Designing a minibinder against a BFN domain-containing protein

The binder covers a patch of the target, a BFN domain-containing protein, where several strands present nonpolar side chains and open backbone groups. A polar loop borders the patch, as does a second loop rich in hydrophobic residues. The 76-residue minibinder meets this surface mainly with its three strands and first helix.

Target sequence: MSLVRLTIKGISYSQTQNGAYALLLSEVDGEKQLPIVIGAFEAQSIAIALEKDIKPPRPLTHDLFKSFAERFSIIVKQVIIHKLVDGVFYSSLICERDKIEEIIDARTSDAIALALRFNAPIFTYKNILDKAGIFLKSNENTTEVEKDKASNTELIIEDVLKQSSEITNKPDPSSNKSLKQLEQELDEAVNNEDYEKAARLRDEISKRK

Starting binder: QSVYFYQNGYLILFIYDPKGRRHIVIIPHPPTEESIKRLYEFLRKNGFNVSYEELLEFRRTGKLPEYLIRAFEERQ

Predicted complex (target, then binder):
């Protein structure tokens, strides 16, 4: 019903799960925060966008999207996290070209990565924040480092690069795994938004047909 | 307020340790054997008196013991 503006508070490592990160969005005019689980590549993309002095050697997919849209005079005006169903957030890009508005469905992680690149505000509805928002009142009493984004961002980027290097340095020996095991891993990779791993698993499954 | 949430195939835990530090722990749902081992090691290291057998039960049921959930909450 009513829109609530959000800002990015930060990205946190998980202490117990490689390849999963928590994106924390803060209510601008309130005390609630909205936690969103994101994958390693989305965490990298968001962290790089938050750190203006870091440029990847090659454009990320979200950089390519911004360049493509700008070449055709399309802007992203805002992002709205508008639905939560079975633990999944749904987001829309509100886009405009020549005063014509288009609404595009997007994964929330992608929508946020693009919002940062277009300098677009991020919103949700009050009812979604009521359902999934949390209070982290101990911010004043916590030892979390919220003031030094560059330091936290560099750690996230380094962690993602380390995991990517481990993946790309070796041929995947998954040929010893059963087809059922590969399909289970594919489902997990898709659920975790790890689409590079999902693509490798789909390729391996295809070889066994 | 709840200290854990299911989201997109994961369980997210907000854990306050005895020193008052906040930790974010993300566990696949259902938990894997490795994630249970890592959760156990993390909890023991950070002052939580949980047995490995209780975490194996969590793996089977998807539910953490209530005393542990209360211990995760912010102190006062």
């Amino acid at each position: 019903m009513s829109l609530v503006r959000l800002t990015i508070k930060g990205i946190s490592y998980s202490q117990t799960q490689n390849g999963a990160y928590a994106l924390l969005l803060s209510e601008v005019d309130g005390e609630k925060q909205l936690p969103i689980v994101i994958g390693a590549f989305e965490a990298q993309s968001i962290a790089i966008a938050l750190e203006k002095d870091i440029k990847p050697p090659r454009p990320l997919t979200h950089d390519l999207f911004k360049s493509f849209a700008e070449r055709f005079s399309i802007i992203v005006k805002q992002v709205i996290i508008h639905k939560l169903v079975d633990g999944v957030f749904y987001s829309s890009l509100i886009c405009e070209r020549d005063k014509i508005e288009e609404i595009i469905d997007a994964r929330t992680s992608d929508a946020i990565a693009l919002a940062l690149r277009f300098n677009a505000p991020i919103f949700t509805y009050k009812n979604i924040l009521d359902k999934a928002g949390i209070f982290l009142k101990s911010n004043e009493n916590t030892t979390e480092v919220e003031k030094d984004k560059a330091s936290n961002t560099e750690l996230i980027i380094e962690d993602v690069l380390k995991q990517s290097s481990e993946i790309t340095n070796k041929p995947d020996p998954s040929s010893n795994k059963s087809l059922k095991q590969l399909e289970q891993e594919l489902d997990e990779a898709v659920n975790n938004e790890d689409y590079e791993k999902a693509a490798r698993l789909r390729d391996e499954i295809s070889k066994r047909k | 307020q709840s200290v854990y949430f299911y989201q997109n195939g994961y369980l997210i835990l907000f854990i306050y340790d005895p020193k008052g530090r906040r930790h974010i722990v993300i566990i696949p749902h259902p938990p894997t054997e490795e994630s249970i081992k890592r959760l156990y090691e993390f909890l023991r290291k950070n002052g939580f008196n949980v047995s490995y057998e209780e975490l194996l039960e969590f793996r089977r049921t998807g539910k953490l013991p209530e005393y542990l959930i209360r211990a995760f909450e912010e102190r006062q």

All structures and binding effects here are computed estimates, and none has been tested in the lab. Each variant is built on the parent, the best design so far, and compared with it. Residues belong to the binder unless marked as the target's.

1. Problem: What do Q7I and Y16I do together? In strand 1, Q7 hydrogen-bonds to the backbone of target P35 and V37 and rests against target I36, V37 and F89. Y16, in strand 2, grazes target L136. Solution: The variant ranks far lower and is dropped. No reliable bound structure emerges, so its contacts are unknown. An isoleucine side chain cannot make glutamine's hydrogen bonds, a plausible cost, though either substitution could be responsible.

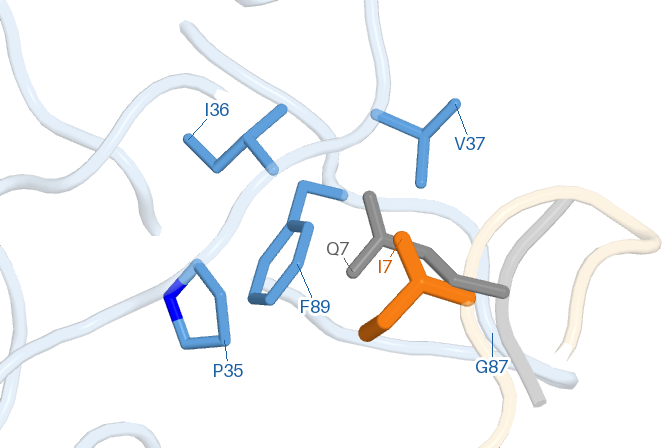
Q7I, with the old side chain in gray, the new one in orange, and target P35, I36, V37 and F89 in blue. These views use one predicted model apiece and draw its polar contacts as dashes; the text goes by what most predictions agree on, which may be fewer bonds.

2. Problem: How does Q1M fare at the binder's N-terminus? Q1 lies against target F135 and hydrogen-bonds to its backbone. Solution: Computed binding is about the same, and the parent stays. Methionine loses the hydrogen bond and only brushes target F135, suggesting that this terminal contact contributes little.

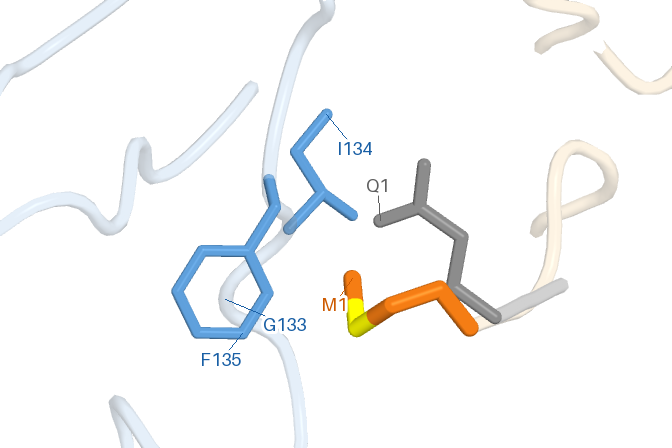
Q1M beside target G133, I134 and F135.

3. Problem: What follows from R22Y in strand 3? R22 touches target L136 and forms salt bridges with target E144 and E146, while sitting near the positive charge of target K9. Solution: The modelled interaction gets stronger, and R22Y is carried forward. Tyrosine keeps the contact with target L136 and hydrogen-bonds to target K9. The binder shifts, so that R38 gains a hydrogen bond to target N18 and F14 leaves target L24. Replacing a repelled charge with a neutral ring may be worth more than the salt bridges, which often add little when exposed to water.

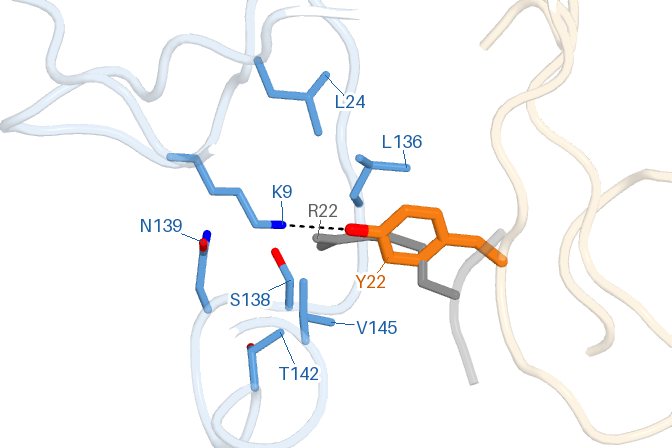
R22Y among target K9, L24, L136 and N139.

4. Problem: What happens with F42H in helix 1 and E74Q in helix 3? F42 lightly touches target Q15 and T16, and E74 forms a salt bridge with target K137. Solution: The calculation disfavors the pair. H42 hydrogen-bonds to target Q15, but Q74 has no lasting contact. Elsewhere, F5 and L39 gain packing while Q7 loses target I36. The new hydrogen bond may not repay the lost charge pair, although the two effects cannot be separated.

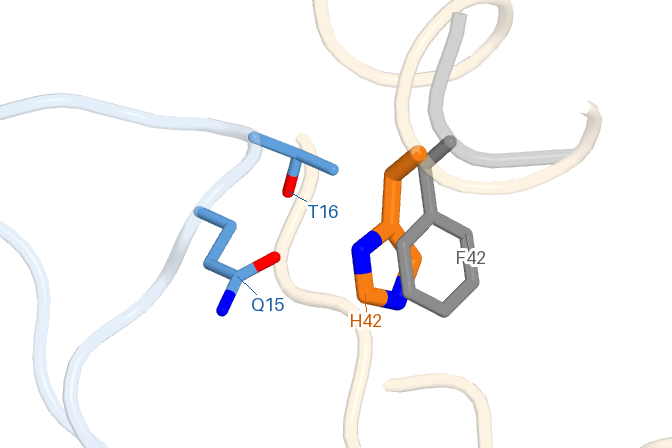
F42H next to target Q15 and T16.

5. Problem: How does Y22N compare with the parent, whose tyrosine hydrogen-bonds to target K9 and leans on target L136? Solution: Computed binding goes down, so tyrosine stays. N22 still touches target L136 and finds hydrogen bonds to target K137 and S151, but the bond to target K9 goes, and I24 loses target A22. A small amide probably covers this partly nonpolar site less well than a ring.

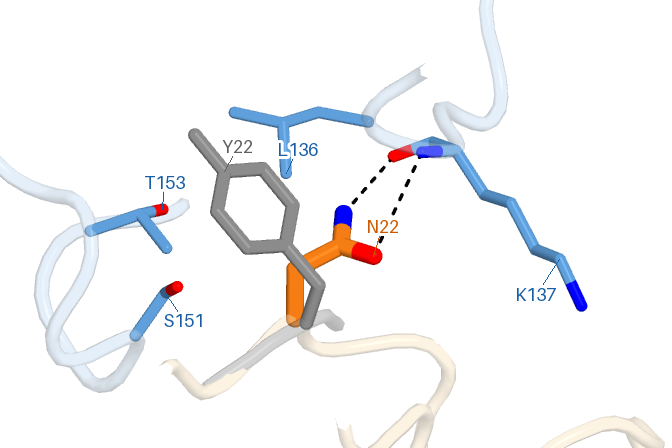
Y22N near target L136, K137 and S151, with the old binder laid onto the new pose.

6. Problem: What is the effect of I24H with L39F? I24, in strand 3, sits on target A22 and L24, while L39, in helix 1, just reaches target T16. Solution: The modelled interaction gets much weaker. Yet H24 keeps both neighbors and adds a hydrogen bond to target S12, and F39 settles against target T16. The contacts do not explain the drop. Burying a polar histidine or crowding the helix with a ring could each carry a cost.

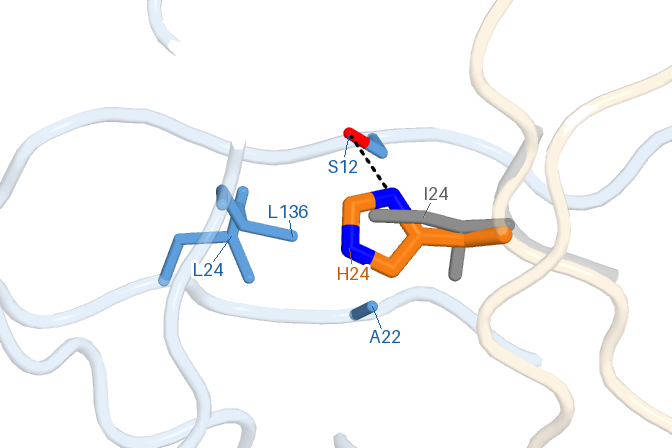
I24H with target S12, A22, L24 and L136.

7. Problem: Where do I26V and P28S, both in strand 3, leave the design? I26 makes backbone hydrogen bonds to target S14 and T16 and nestles among target S14, A20, Y21 and A22. P28 rests on target Q17. Solution: This variant ranks far below the parent. Of the isoleucine's contacts, V26 retains only the bond to target T16 and the packing with target A22, which I24 now loses. S28 and S35 both hydrogen-bond to target Q17. Thinner packing or the loss of proline's rigidity may outweigh these polar gains.

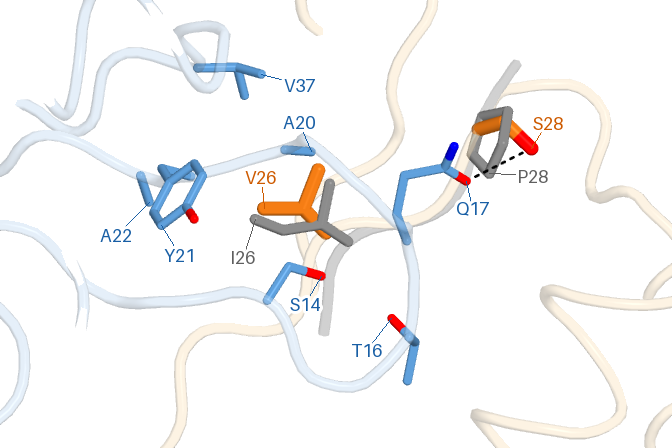
I26V and P28S alongside target S14, T16, Q17, A20, Y21 and A22.

8. Problem: Does Y6L in strand 1 make a difference? Y6 has only a glancing contact with target G87. Solution: The substitution is disfavored by the calculation. Leucine touches the same glycine just as lightly, so the interface offers no explanation. Tyrosine suits strands well and may support the binder's own sheet.

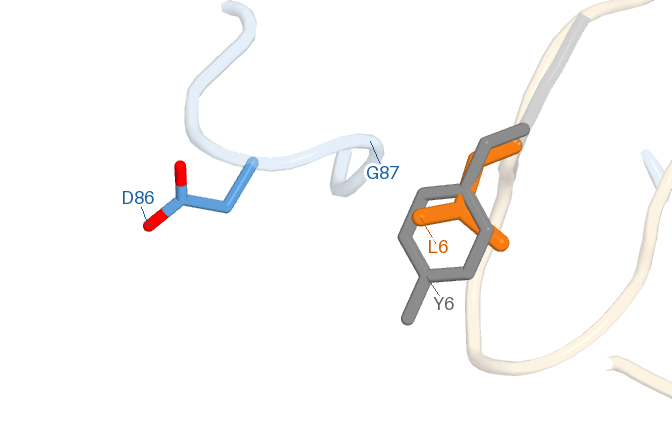
Y6L near target D86 and G87.

9. Problem: What comes of pairing F5S with the reversal Y22R? F5, in strand 1, lies on target I134, and Y22 engages target K9 and L136. Solution: Computed binding falls. S5 only skims target P35, while R22 keeps target L136 and forms a salt bridge with target E146. The binder moves, Q1 releases target F135, and I24 trades packing with target L24 for a backbone bond to target Q15. Arginine has already ranked below tyrosine here, so serine's share is uncertain.

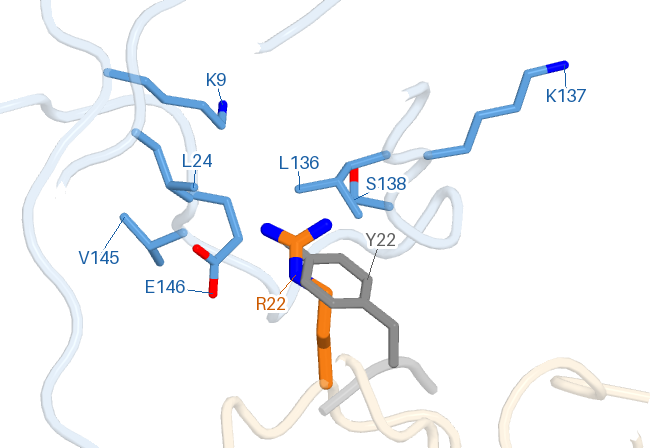
Y22R amid target K9, L24, L136 and E146.

10. Problem: How do Q7R and F14I play out? Q7 bonds to the backbone of target P35 and V37, and F14, in strand 2, covers target P35 and I134. Solution: The pair ranks lower. R7 bonds to the backbone of target P35 and A132, giving up the bond to target V37 and the packing with target I36. I14 touches target I134 and L136 but not P35, and E33 comes near the like charge of target D203. Either new side chain may fit its site less closely.

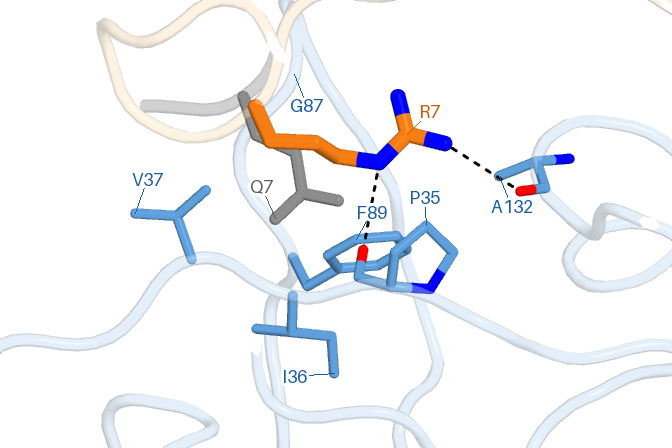
Q7R with target P35, I36, V37, F89 and A132.

11. Problem: What does F14H do alone? The parent's ring sits against target P35 and I134. Solution: Computed binding drops sharply, and the model finds no dependable placement for the binder. This time the loss belongs to a single substitution. Histidine is aromatic but much more polar than phenylalanine, so the site probably needs a hydrophobic side chain.

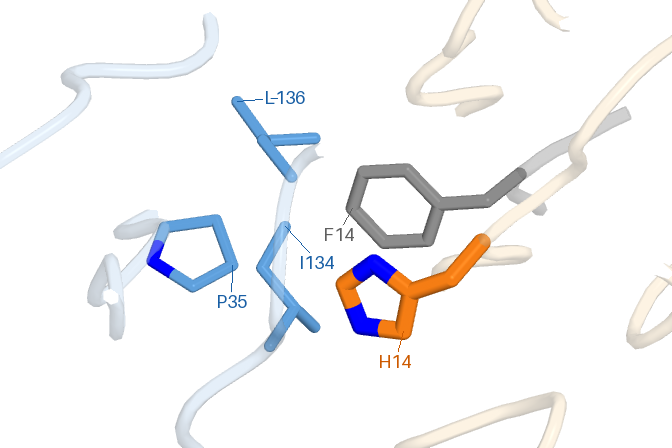
F14H beside target P35, I134 and L136.

12. Problem: How does the design respond to S35N in helix 1? S35 makes only faint contact with target T16 and Q17. Solution: The variant ranks higher and becomes the parent. N35 hydrogen-bonds to target Q17 and the backbone of target T16. F14 and Y22 also pick up target L24, and I24 gains a backbone bond to target Q15, though Y10 loses target A20. The longer amide seems to reach polar partners that serine cannot steadily hold in the parent.

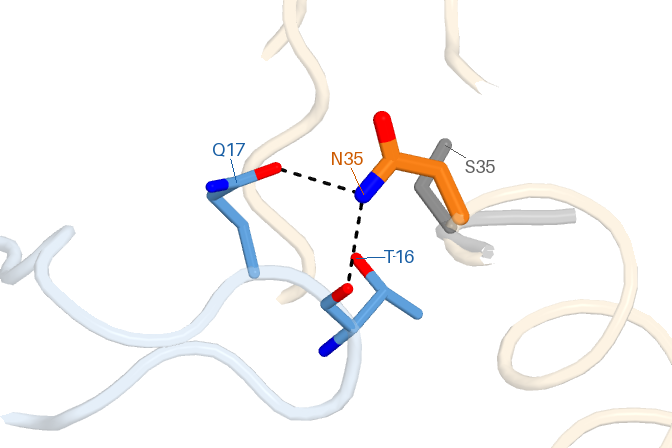
S35N facing target T16 and Q17.

13. Problem: What about F14H together with R38N? F14 now contacts target L24, P35, I134 and L136. R38, in helix 1, lies along target T16 and hydrogen-bonds to target N18 and the backbone of target Q15. Solution: The calculation strongly disfavors this variant. H14 holds only target I134, and the shorter N38 touches target T16 without either hydrogen bond. Y22 and I24 lose contacts too. The result agrees with F14H alone, leaving the cost of R38N unknown.

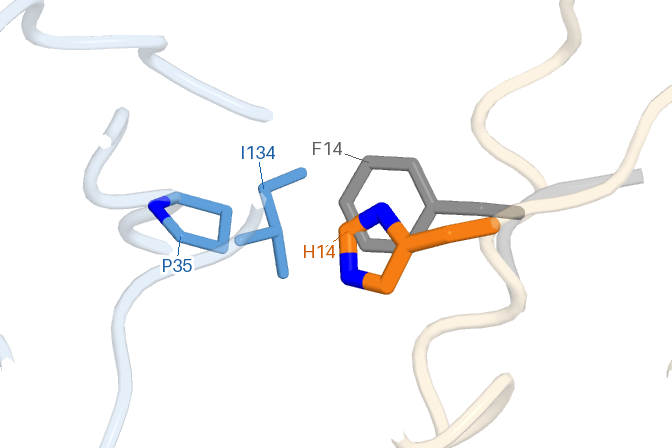
F14H by target P35 and I134, with the old binder laid onto the new pose.

14. Problem: What does Y22P change? In this parent, Y22 lies against target L24, L136 and N139, and its backbone hydrogen-bonds to target N139. Solution: The modelled interaction weakens. Proline makes no steady contact, and N8, F14 and Y16 each lose some packing. Proline lacks both tyrosine's reach and a backbone NH, so it likely vacates the site and distorts the strand.

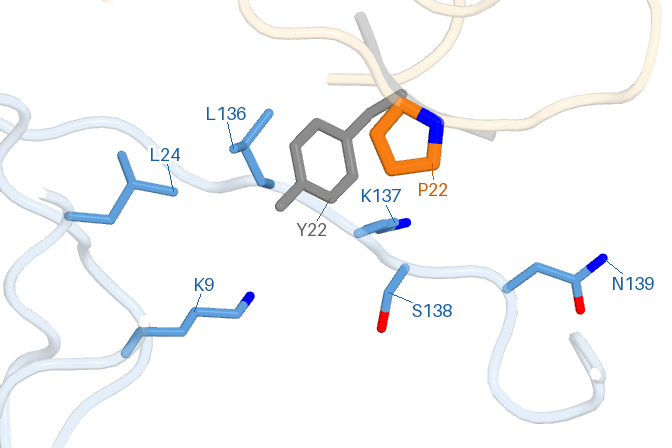
Y22P among target K9, L24, L136 and N139.

15. Problem: How do S2R and V25L fare together? S2, in the N-terminal loop, grazes target I134, and V25, in strand 3, touches target Q15 and T16. Solution: Computed binding goes up, and both substitutions join the parent. R2 still only grazes target I134, and L25 contacts just target T16. F14 and Y22 lose target L24, and I24 loses target S12. These contacts do not account for the gain, and neither substitution can be credited alone.

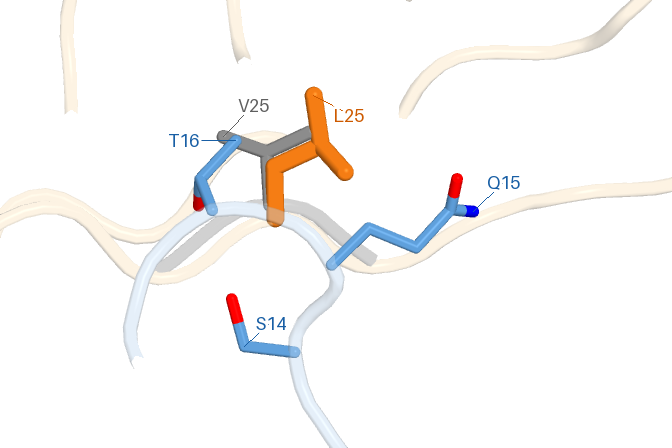
V25L along target S14, Q15 and T16, with the old binder laid onto the new pose.

16. Problem: What is the result of F5L? The ring of F5 rests on target A132 and I134. Solution: The ranking is essentially unchanged, and the parent keeps F5. Leucine holds both contacts and adds target P35. R2 gains bonds to the backbone of target D130 and G133, while Y22 loses its bond to target K9 and Q1 and Q7 shed some packing. Hydrophobic bulk appears sufficient here, with or without a ring.

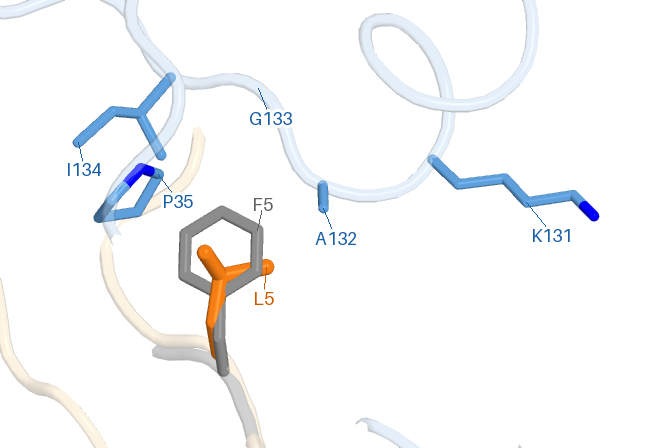
F5L with target P35, A132, G133 and I134.

17. Problem: Where do Q1H and I27T lead? Q1 touches target I134 and F135 and bonds to the latter's backbone, while I27, in strand 3, brushes target T16. Solution: The variant ranks much lower. H1 keeps only packing with target F135, and T27 skims target T16 and Q17. The binder shifts, costing F5, R21 and Y22 contacts with target A132, N139 and K9, respectively. Since Q1M was tolerated, I27T may be disturbing the binder's fold, but no variant isolates it.

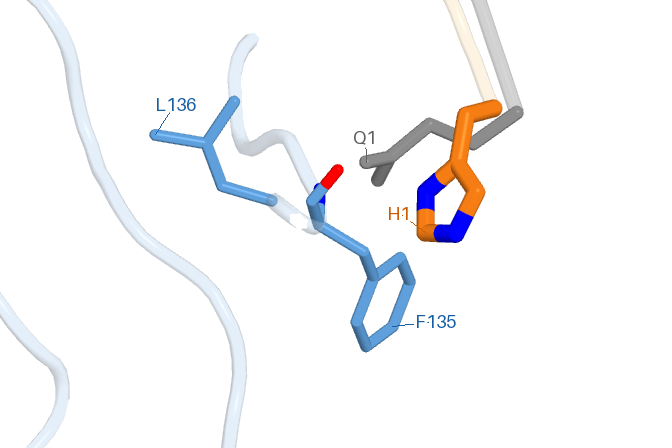
Q1H near target F135 and L136, with the old binder laid onto the new pose.

The best design is variant 15, which carries S2R, R22Y, V25L and S35N. It ranks far higher than the start, and its interface is predicted with confidence.

Final binder: QRVYFYQNGYLILFIYDPKGRYHILIIPHPPTEENIKRLYEFLRKNGFNVSYEELLEFRRTGKLPEYLIRAFEERQ

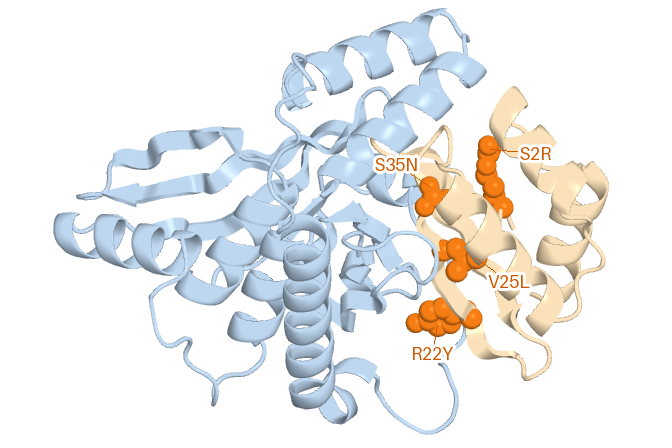
The final complex, with the target in pale blue, the binder in pale orange, and side chains that differ from the start as orange spheres.

The predictions favor a hydrophobic center held in place by hydrogen bonds involving the backbone. Phenylalanine suits position 14, against target P35, I134 and L136, while position 5 accepts phenylalanine or leucine. Q7 bonds to the backbone of target P35 and V37, and I24 and I26 cover the area around target A22, though the evidence for these three comes from paired substitutions.

At the edges, the calculation prefers a neutral tyrosine at position 22, between target K9 and L136, and an asparagine at 35 that reaches target T16 and Q17, with R38 bonding to the same loop. R2 and L25 are favored as a pair. The predictions argue against histidine at 14, against arginine, asparagine or proline at 22, and against leucine at 6, despite that position's light contact. Added hydrogen bonds alone are a poor guide, since several variants gain them and still rank lower.